Designing an antibody Fv against a bacterial lipoprotein

The target was a bacterial protein described as a periplasmic or secreted lipoprotein, possibly just one domain of it. The site combined a strand surface, loops and the edges of nearby helices, and the binder was an antibody Fv.

Target sequence: MERLRSANGKEVLRKLKKAGFEIVRIKGSAHYLRHPQTKRFTSVHIHGNKDIPVSLLHKIIVHQAGLKIKDFNEL

Starting design: VH: EVQLVESGGGLVQPGGSLRLSCAASGYTVRGRANHWVRQAPGKGLEWVGMILPFFSIIRFNPNFKDRFTISADTSKNTAYLQMNSLRAEDTAVYYCATDEQGKGGLHYWGQGTLVTVSS VL: DIQMTQSPSSLSASVGDRVTITCKSSQSVIFFWNGKNYLAWYQQKPGKAPKLLIYWASTLQSGVPSRFSGSGSGTDFTLTISSLQPEDFATYYCQQDLEFPDTFGQGTKVEIK

Modelled complex:
């Protein structure tokens, strides 16, 4: 079982966009994204280069965005 | 240039099965939403469902409950609609369609393939 | 499920006429976070696949003549053809893609008078 690679908010945002997510709103540090075809919705907070805690990263990528861990790591 | 070509339509008896294919070129099936839309003779458009292989997501119109499945073979760049327990009301032209990144709606459509369910 | 209802079911018109077709959804098709209406319009001629005209309620698809326009928001939408041309005799469909299942209106047939 592959584990999520660590990432900060900017890297997650880049990978989500590459996977077809679009920014639908920015409010403060929060960036809200929707995939127009899967209709999934997620958000990412940008705090400089600080890595996102692994449990939160898993929630954003796997549960909300619906990405496989392998695919996220390769993006 | 994006092209979609449906095939596999034909005449089938009630209770029969048929698999439709949507061969794609100009984009990869793995990374895009692959929709099926049907149109009965003289009637309107009806969304059947979609698959987006990258996300392993499949969604169906509830009206086709348990009789239809959608799949893809990314190595052949082809999406499929498997139709089982066919009824006369399933007689329609079946289209495949896909989106365009950064835009709404279904930008690209195949020519359609006719399925006739009749004794 | 969001149901889409078009009006009229058919109409007869002459070349040069202004044509208006309406589409109502049973619920708002606005996505809260971006304020966009996830509503599209298609044209279909007999024996042909549908062709996208307009998406996001009012954005004209590339290559579509400027005599086509879309308006409305929320639940009430209009497709307008400002000066009907011979090639515009067709059936027109609205569609929402905010929520699964995607749904189409029943169609509006525009016929030559």
């Amino acid at each position: 079982m592959e584990r999520l690679r660590s990432a900060n908010g900017k890297e997650v945002l880049r990978k989500l966009k590459k996977a077809g997510f679009e920014i639908v709103r920015i409010k403060g540090s929060a960036h809200y994204l929707r995939h127009p075809q899967t209709k999934r919705f997620t958000s990412v907070h940008i705090h400089g280069n600080k890595d996102i805690p692994v449990s939160l990263l898993h929630k954003i990528i796997v549960h909300q965005a619906g990405l496989k861990i392998k695919d996220f790591n390769e993006l | 240039e994006v092209q979609l070509v449906e095939s596999g339509g034909g005449l089938v008896q009630p209770g029969g099965s048929l698999r439709l294919s949507c061969a794609a070129s100009g984009y990869t099936v793995r990374g895009r939403a692959n929709h099926w839309v049907r149109q009965a003779p003289g009637k309107g458009l009806e969304w059947v469902g979609m698959i987006l292989p990258f996300f392993s997501i499949i969604r169906f119109n509830p009206n086709f409950k348990d009789r239809f499945t959608i799949s893809a073979d990314t190595s052949k760049n082809t999406a499929y609609l498997q139709m089982n327990s066919l009824r006369a009301e399933d007689t329609a032209v079946y289209y495949c369609a896909t989106d365009e990144q950064g835009k709404g709606g279904l930008h690209y459509w195949g020519q359609g393939t006719l399925v006739t369910v009749s004794s | 499920d969001i149901q889409m209802t078009q009006s009229p079911s058919s109409l007869s018109a002459s070349v040069g006429d202004r044509v208006t077709i309406t589409c109502k959804s049973s619920q708002s098709v606005i996505f809260f976070w971006n304020g966009k209406n996830y509503l599209a319009w298609y044209q279909q001629k007999p024996g042909k696949a549908p062709k996208l005209l307009i998406y996001w309620a009012s954005t004209l698809q590339s290559g579509v003549p400027s005599r086509f326009s879309g308006s409305g928001s929320g639940t009430d939408f209009t497709l307008t053809i400002s000066s009907l041309q011979p090639e515009d005799f067709a059936t027109y469909y609205c569609q929402q893609d905010l929520e699964f299942p995607d749904t189409f209106g029943q169609g509006t047939k525009v016929e030559i008078k």

Nothing was measured: all structures and outcomes here are computed predictions. Binder residues carry H: for the heavy chain or L: for the light chain and are numbered sequentially along each, rather than by an antibody convention. Residues without a prefix belong to the target.

At the start, CDR-L1 lay on the strands around Val24, Arg34 and Phe41, and CDR-H2 reached Phe21, Leu67 and their neighbours. CDR-H1, CDR-H3 and CDR-L3 met the loop region from Gln37 to Lys39. Each round mutated the best design so far, called the reference, and was compared with it.

Round 1. Mutating L:Phe31 to Leu, L:Leu98 to Pro and L:Glu99 to Trp made predicted binding much weaker. The variant could not be placed reliably on the target. In the reference, L:Phe31 of CDR-L1 had rested against Val24, Arg34 and Phe41. In CDR-L3, the L:Leu98 backbone had hydrogen-bonded to Arg34, while L:Glu99 only grazed Lys39. Leucine lacks a flat ring and proline constrains the backbone, but no single mutation could be blamed. The starting design remained the reference.

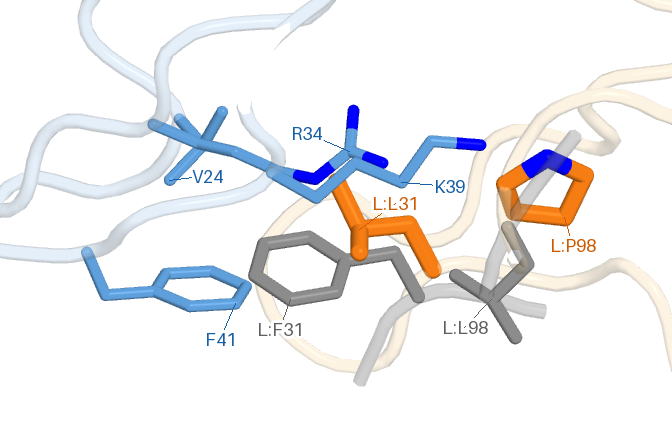
L:Phe31 to Leu and L:Leu98 to Pro near Val24, Arg34, Lys39 and Phe41, with old side chains gray, new ones orange and target residues blue. These views use one predicted model apiece and draw its polar contacts as dashes; the text goes by what most predictions agree on, which may be fewer bonds.

Round 2. With H:Ile57 to Val, L:Leu98 to Phe and L:Asp102 to Tyr, predicted affinity decreased. Valine in CDR-H2 kept the packing on Thr38, but L:Phe98 lost the backbone hydrogen bond to Arg34. L:Tyr102 packed against Lys39 and hydrogen-bonded to it, replacing a salt bridge, and L:Phe100 left Thr38. The bulkier side chains may have unsettled CDR-L3, though their effects were not separated. None was kept.

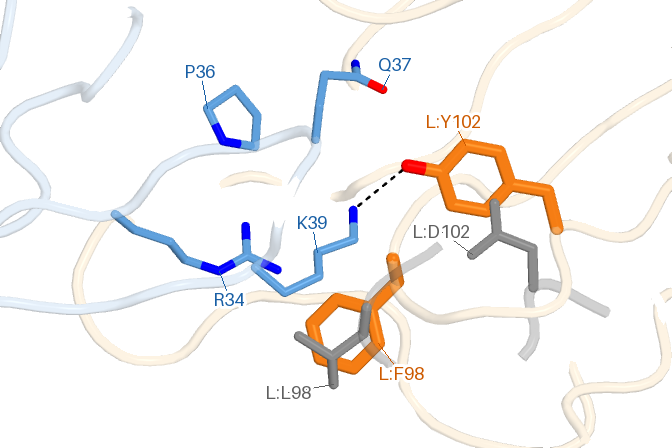
L:Asp102 to Tyr and L:Leu98 to Phe with Arg34, Pro36, Gln37 and Lys39.

Round 3. L:Phe100 to Glu was predicted to be neutral. The CDR-L3 ring had lain against Thr38 and Lys39, whereas glutamate only brushed Gln37 and Lys39. The L:Asp102 salt bridge to Lys39 also disappeared, while H:Arg59 gained a hydrogen bond to the Thr38 backbone. Either the lost contacts mattered little or the new bond offset them. The reference stayed as it was.

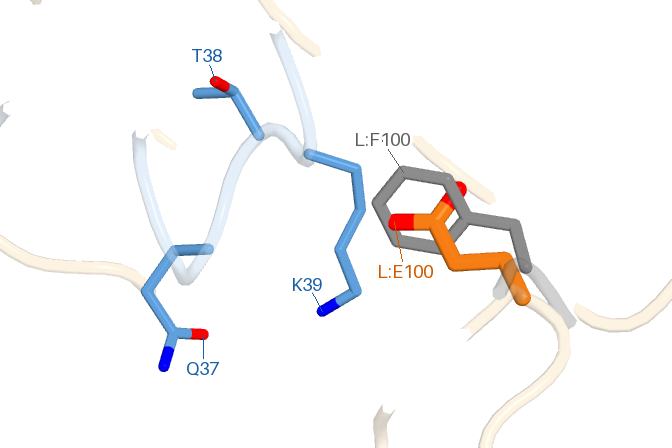
L:Phe100 to Glu beside Gln37, Thr38 and Lys39.

Round 4. The variant carrying L:Phe31 to Glu was expected to be a far weaker binder. No dependable complex emerged. Although glutamate might seem a natural partner for Arg34, the original ring also covered Val24 and Phe41, where a charge would be costly to bury. This single mutation suggested that nonpolar packing here helped anchor the Fv. Phenylalanine was retained.

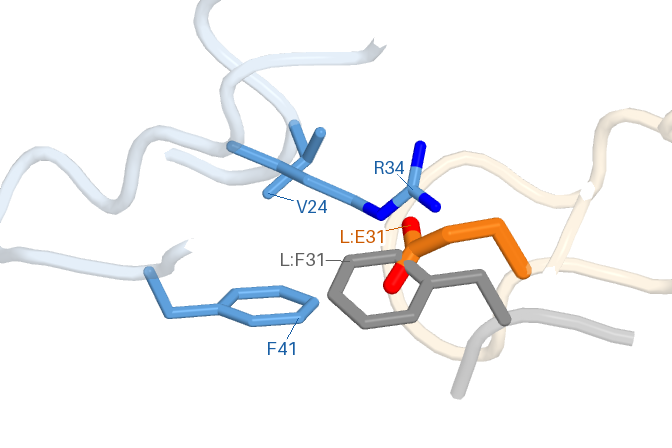
L:Phe31 to Glu with Val24, Arg34 and Phe41.

Round 5. Changing L:Trp33 to Phe left predicted affinity about the same. The smaller ring in CDR-L1 met Val24, Arg25, Tyr32 and Phe41, just as tryptophan had. This patch apparently did not need the full bulk of an indole or its hydrogen-bonding nitrogen. The mutation was not carried forward.

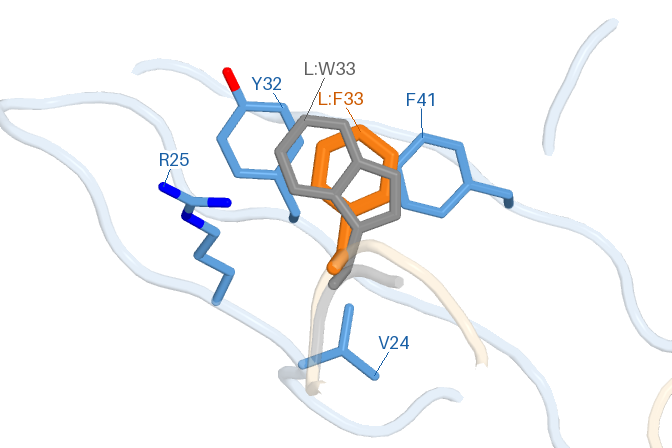
L:Trp33 to Phe against Val24, Arg25, Tyr32 and Phe41.

Round 6. H:Leu52 to His was predicted to be beneficial. This CDR-H2 leucine had only skimmed His35, Gln37 and Thr38. Histidine packed against Gln37 and Thr38 and hydrogen-bonded to Gln37, and nearby H:Ile57 picked up contact with Arg40. A flat ring probably fitted this loop more closely than a branched side chain. The variant became the reference.

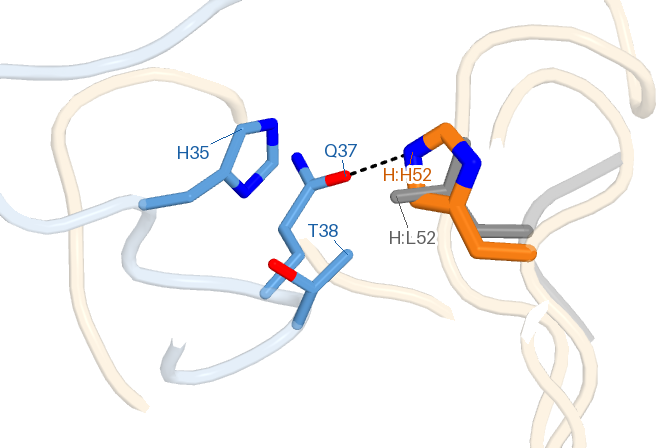
H:Leu52 to His near His35, Gln37 and Thr38.

Round 7. Predicted affinity increased with H:Ile57 to Ala. Isoleucine had pressed against Thr38 and Arg40, while alanine kept only a faint contact with Thr38. The contacts alone did not explain the gain. One possibility is that a small side chain relieved crowding and let the rest of CDR-H2 settle. Alanine joined H:His52 in the reference.

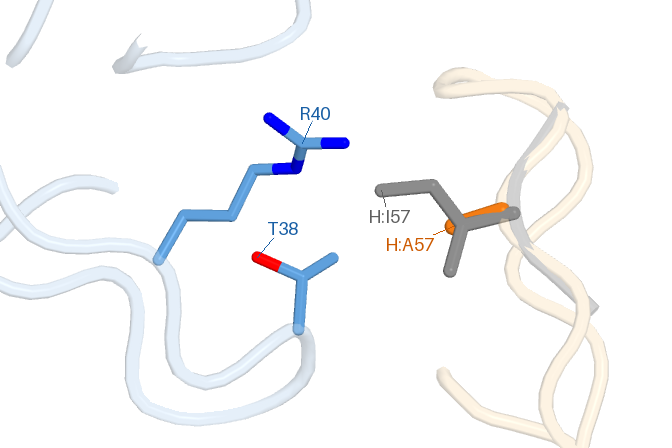
H:Ile57 to Ala beside Thr38 and Arg40.

Round 8. The H:Phe55 to Leu variant underperformed in silico. Leucine still reached Phe21, His35, Thr38 and Leu67, but no longer Gly66. CDR-H2 gained backbone hydrogen bonds to Arg40, and H:Phe54 now met Ala19. Meanwhile, H:His52 lost its hold on Gln37, and H:Ala33 lost its backbone hydrogen bond there. The phenyl ring may therefore have positioned the heavy chain as well as filling a largely nonpolar patch. It stayed in the reference.

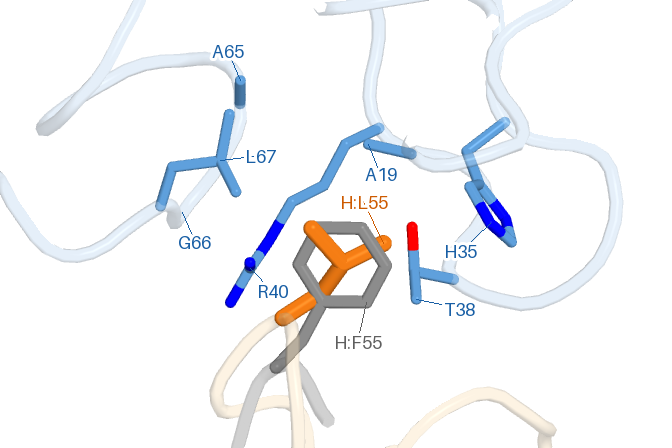
H:Phe55 to Leu among Ala19, His35, Thr38, Arg40, Ala65, Gly66 and Leu67.

Round 9. Together, H:Arg32 to His, L:Phe31 to Gln and L:Tyr38 to Trp caused a large decrease in predicted affinity. In CDR-H1, position 32 lost its marginal contact with Gln37, and the H:Ala33 backbone bond to that residue went too. L:Gln31 packed on Arg34 and hydrogen-bonded to it but abandoned Val24 and Phe41. L:Trp38 lay against Pro36, where tyrosine had met Arg34. Losing L:Phe31 was a plausible cause given round 4, although the other mutations may have contributed. All were discarded.

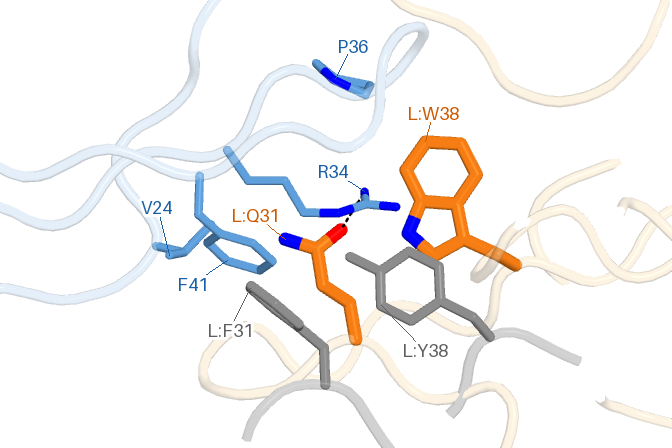
L:Phe31 to Gln and L:Tyr38 to Trp with Val24, Arg34, Pro36 and Phe41.

Round 10. The combination of H:Phe55 to His, L:Tyr38 to Gln and L:Leu98 to Asp was predicted to be strongly deleterious. Its position on the target was too uncertain for new contacts to be read. It put a smaller, more polar ring where phenylalanine had met Phe21 and Leu67, and altered both the tyrosine that lay on Arg34 and the leucine whose backbone bonded to it. Any of these could have mattered. The reference was unchanged.

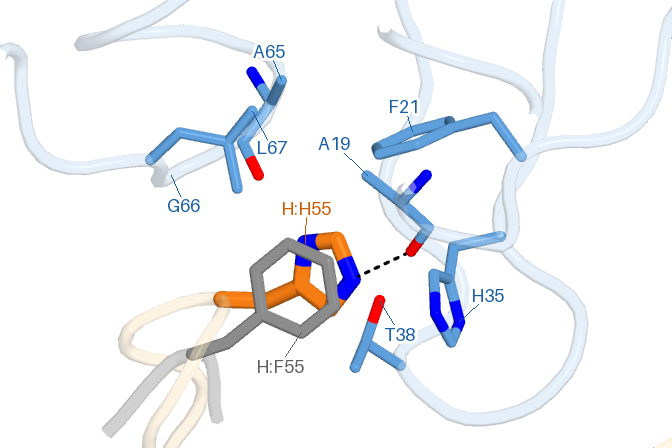
H:Phe55 to His with Ala19, Phe21, His35, Thr38, Ala65, Gly66 and Leu67.

Round 11. A design with H:Asp99 to Asn, H:Gly105 to Pro and L:Trp33 to Lys outperformed the reference in silico. In CDR-H3, asparagine kept the packing on Gln37 without aspartate's hydrogen bond. H:His52 also lost its bond to Gln37, but the H:Lys103 backbone gained one. Position 105 had no stable target contact before or after, though proline may have stiffened the loop. L:Lys33 gave up Val24 yet still lay along Arg25, Tyr32 and Phe41, presumably using its long hydrocarbon stem. The credit could not be divided, and all three mutations entered the reference.

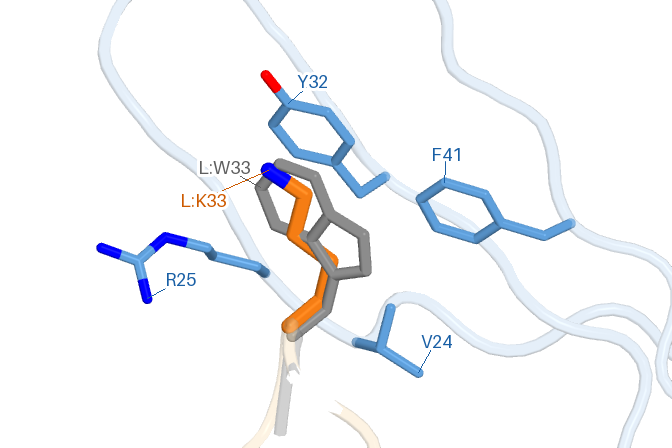
L:Trp33 to Lys against Val24, Arg25, Tyr32 and Phe41.

Round 12. With H:His52 to Phe, predicted binding was essentially unchanged. Phenylalanine preserved the packing on Gln37 and Thr38 and added His35. Because its side chain cannot form histidine's hydrogen bonds, the result suggested that ring shape mattered more than polarity here, at least in this background. Histidine was kept.

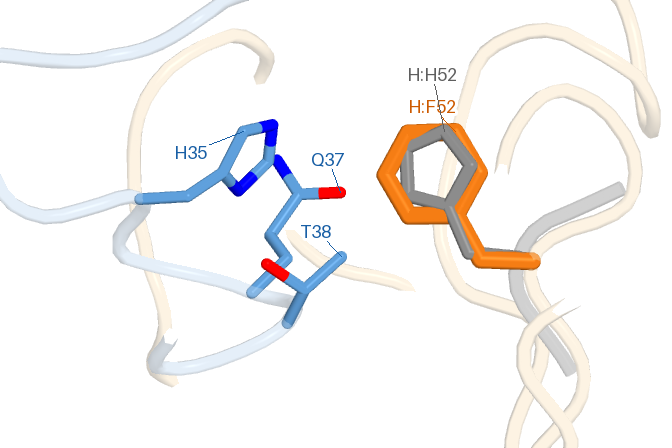
H:His52 to Phe near His35, Gln37 and Thr38.

Round 13. Mutating H:Phe54 to His weakened predicted binding. Both rings in this CDR-H2 position lay against Leu67 and Asp71, but the backbone hydrogen bond to Lys68 was lost with histidine. The more polar ring may have been a poorer partner for Leu67 and shifted the backbone slightly. The reference kept phenylalanine.

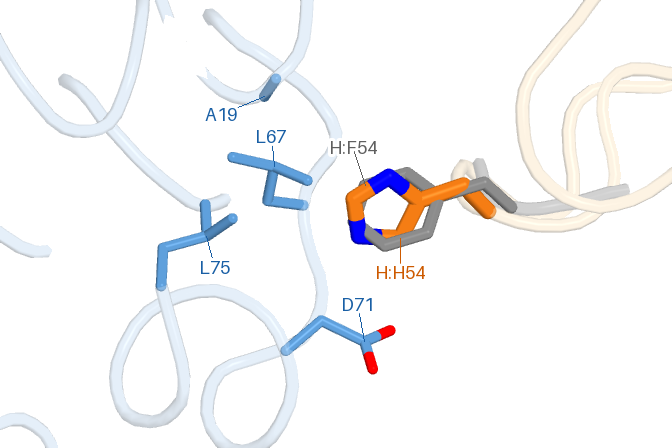
H:Phe54 to His with Ala19, Leu67, Asp71 and Leu75.

Round 14. L:Phe100 to Tyr made no appreciable difference to predicted affinity. Tyrosine stayed against Lys39 and exchanged the Thr38 packing for a hydrogen bond to the Gln37 backbone. Along with round 3, this pointed to a tolerant position where quite different side chains served about equally. The reference did not change.

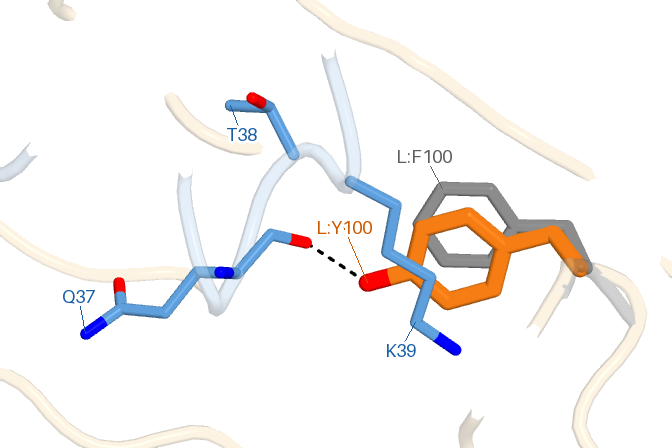
L:Phe100 to Tyr beside Gln37, Thr38 and Lys39.

Round 15. Combining H:Arg32 to Lys, L:Asn34 to Lys and L:Phe100 to Leu gave a design expected to be a weaker binder. H:Lys32 grazed Gln37 as arginine had, and L:Leu100 kept Lys39 but lost Thr38. The larger change was in CDR-L1: position 34 left Val24, L:Lys33 came away from Arg25, Tyr32 and Phe41, and L:Phe32 moved onto Val24, Arg25 and Tyr32. Adjacent lysines near the target's arginines may have displaced the loop, but this was not tested alone. The set was dropped.

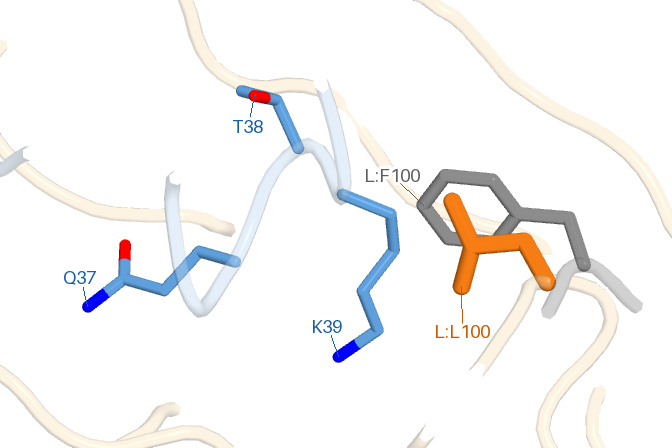
L:Phe100 to Leu with Gln37, Thr38 and Lys39.

Round 16. Predicted binding was far weaker after H:Phe54 to His, H:Phe55 to Tyr and L:Phe100 to Glu. No trustworthy binding arrangement was found. In earlier backgrounds, the first mutation had been deleterious by itself and the third neutral. Tyrosine may have added to the loss by bringing a hydroxyl toward Phe21, Gly66 and Leu67, though the mutations could also have interacted. None was adopted.

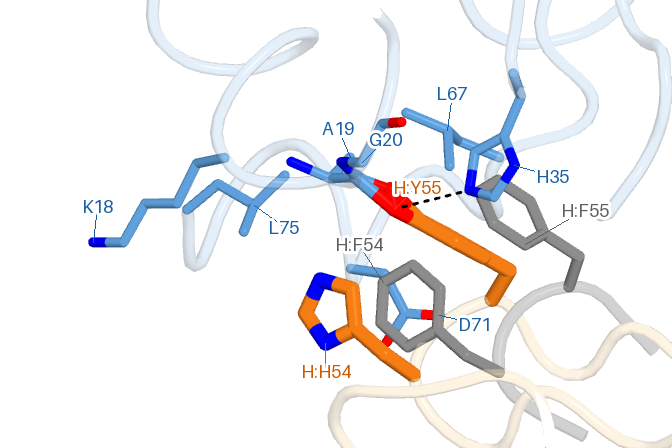
H:Phe55 to Tyr and H:Phe54 to His among Lys18, Ala19, Gly20, His35, Leu67, Asp71 and Leu75.

The best design overall came from round 11 and carried H:Leu52 to His, H:Ile57 to Ala, H:Asp99 to Asn, H:Gly105 to Pro and L:Trp33 to Lys. It far outperformed the starting design in silico, and its interface was predicted with confidence.

Final design: VH: EVQLVESGGGLVQPGGSLRLSCAASGYTVRGRANHWVRQAPGKGLEWVGMIHPFFSAIRFNPNFKDRFTISADTSKNTAYLQMNSLRAEDTAVYYCATNEQGKGPLHYWGQGTLVTVSS VL: DIQMTQSPSSLSASVGDRVTITCKSSQSVIFFKNGKNYLAWYQQKPGKAPKLLIYWASTLQSGVPSRFSGSGSGTDFTLTISSLQPEDFATYYCQQDLEFPDTFGQGTKVEIK

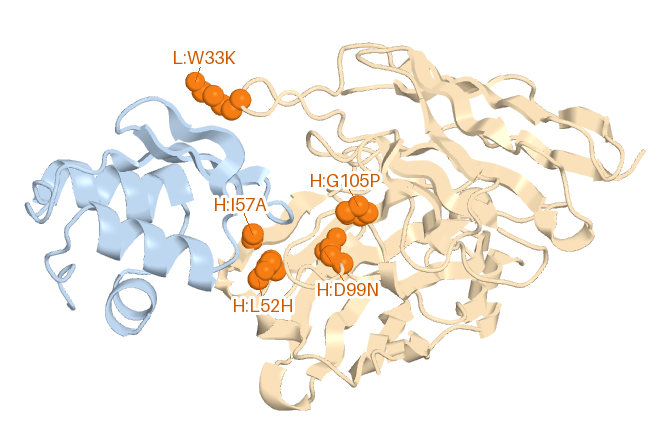
The whole final complex, with the target pale blue, the binder pale orange and side chains that differ from the start as orange spheres.

The predictions favored aromatic anchors on either side of the target's Gln37 loop. On one side, L:Phe31 covered Val24, Arg34 and Phe41. On the other, H:Phe55 lay against Phe21, His35, Thr38, Gly66 and Leu67, with H:Phe54 on Leu67 and Asp71. Every variant that replaced one of these phenylalanines had weaker predicted binding.

Between the anchors, the predictions favored a ring at H:52, either histidine or phenylalanine, and a small side chain at H:57. Backbone hydrogen bonds from H:Ala33 and H:Lys103 held Gln37 in the final model. The salt bridges of H:Arg30 with Asp71 and L:Asp102 with Lys39 were also present, but neither was tested by a single mutation of those residues. L:33 accepted tryptophan, phenylalanine or, alongside the CDR-H3 mutations, lysine, and L:100 tolerated glutamate or tyrosine.

The changes to avoid, by these predictions, were polar or aliphatic replacements of the anchors, even when they offered a new hydrogen bond. Mutating L:Leu98, L:Tyr38 or L:Asn34 also accompanied losses, though only in combination with other changes.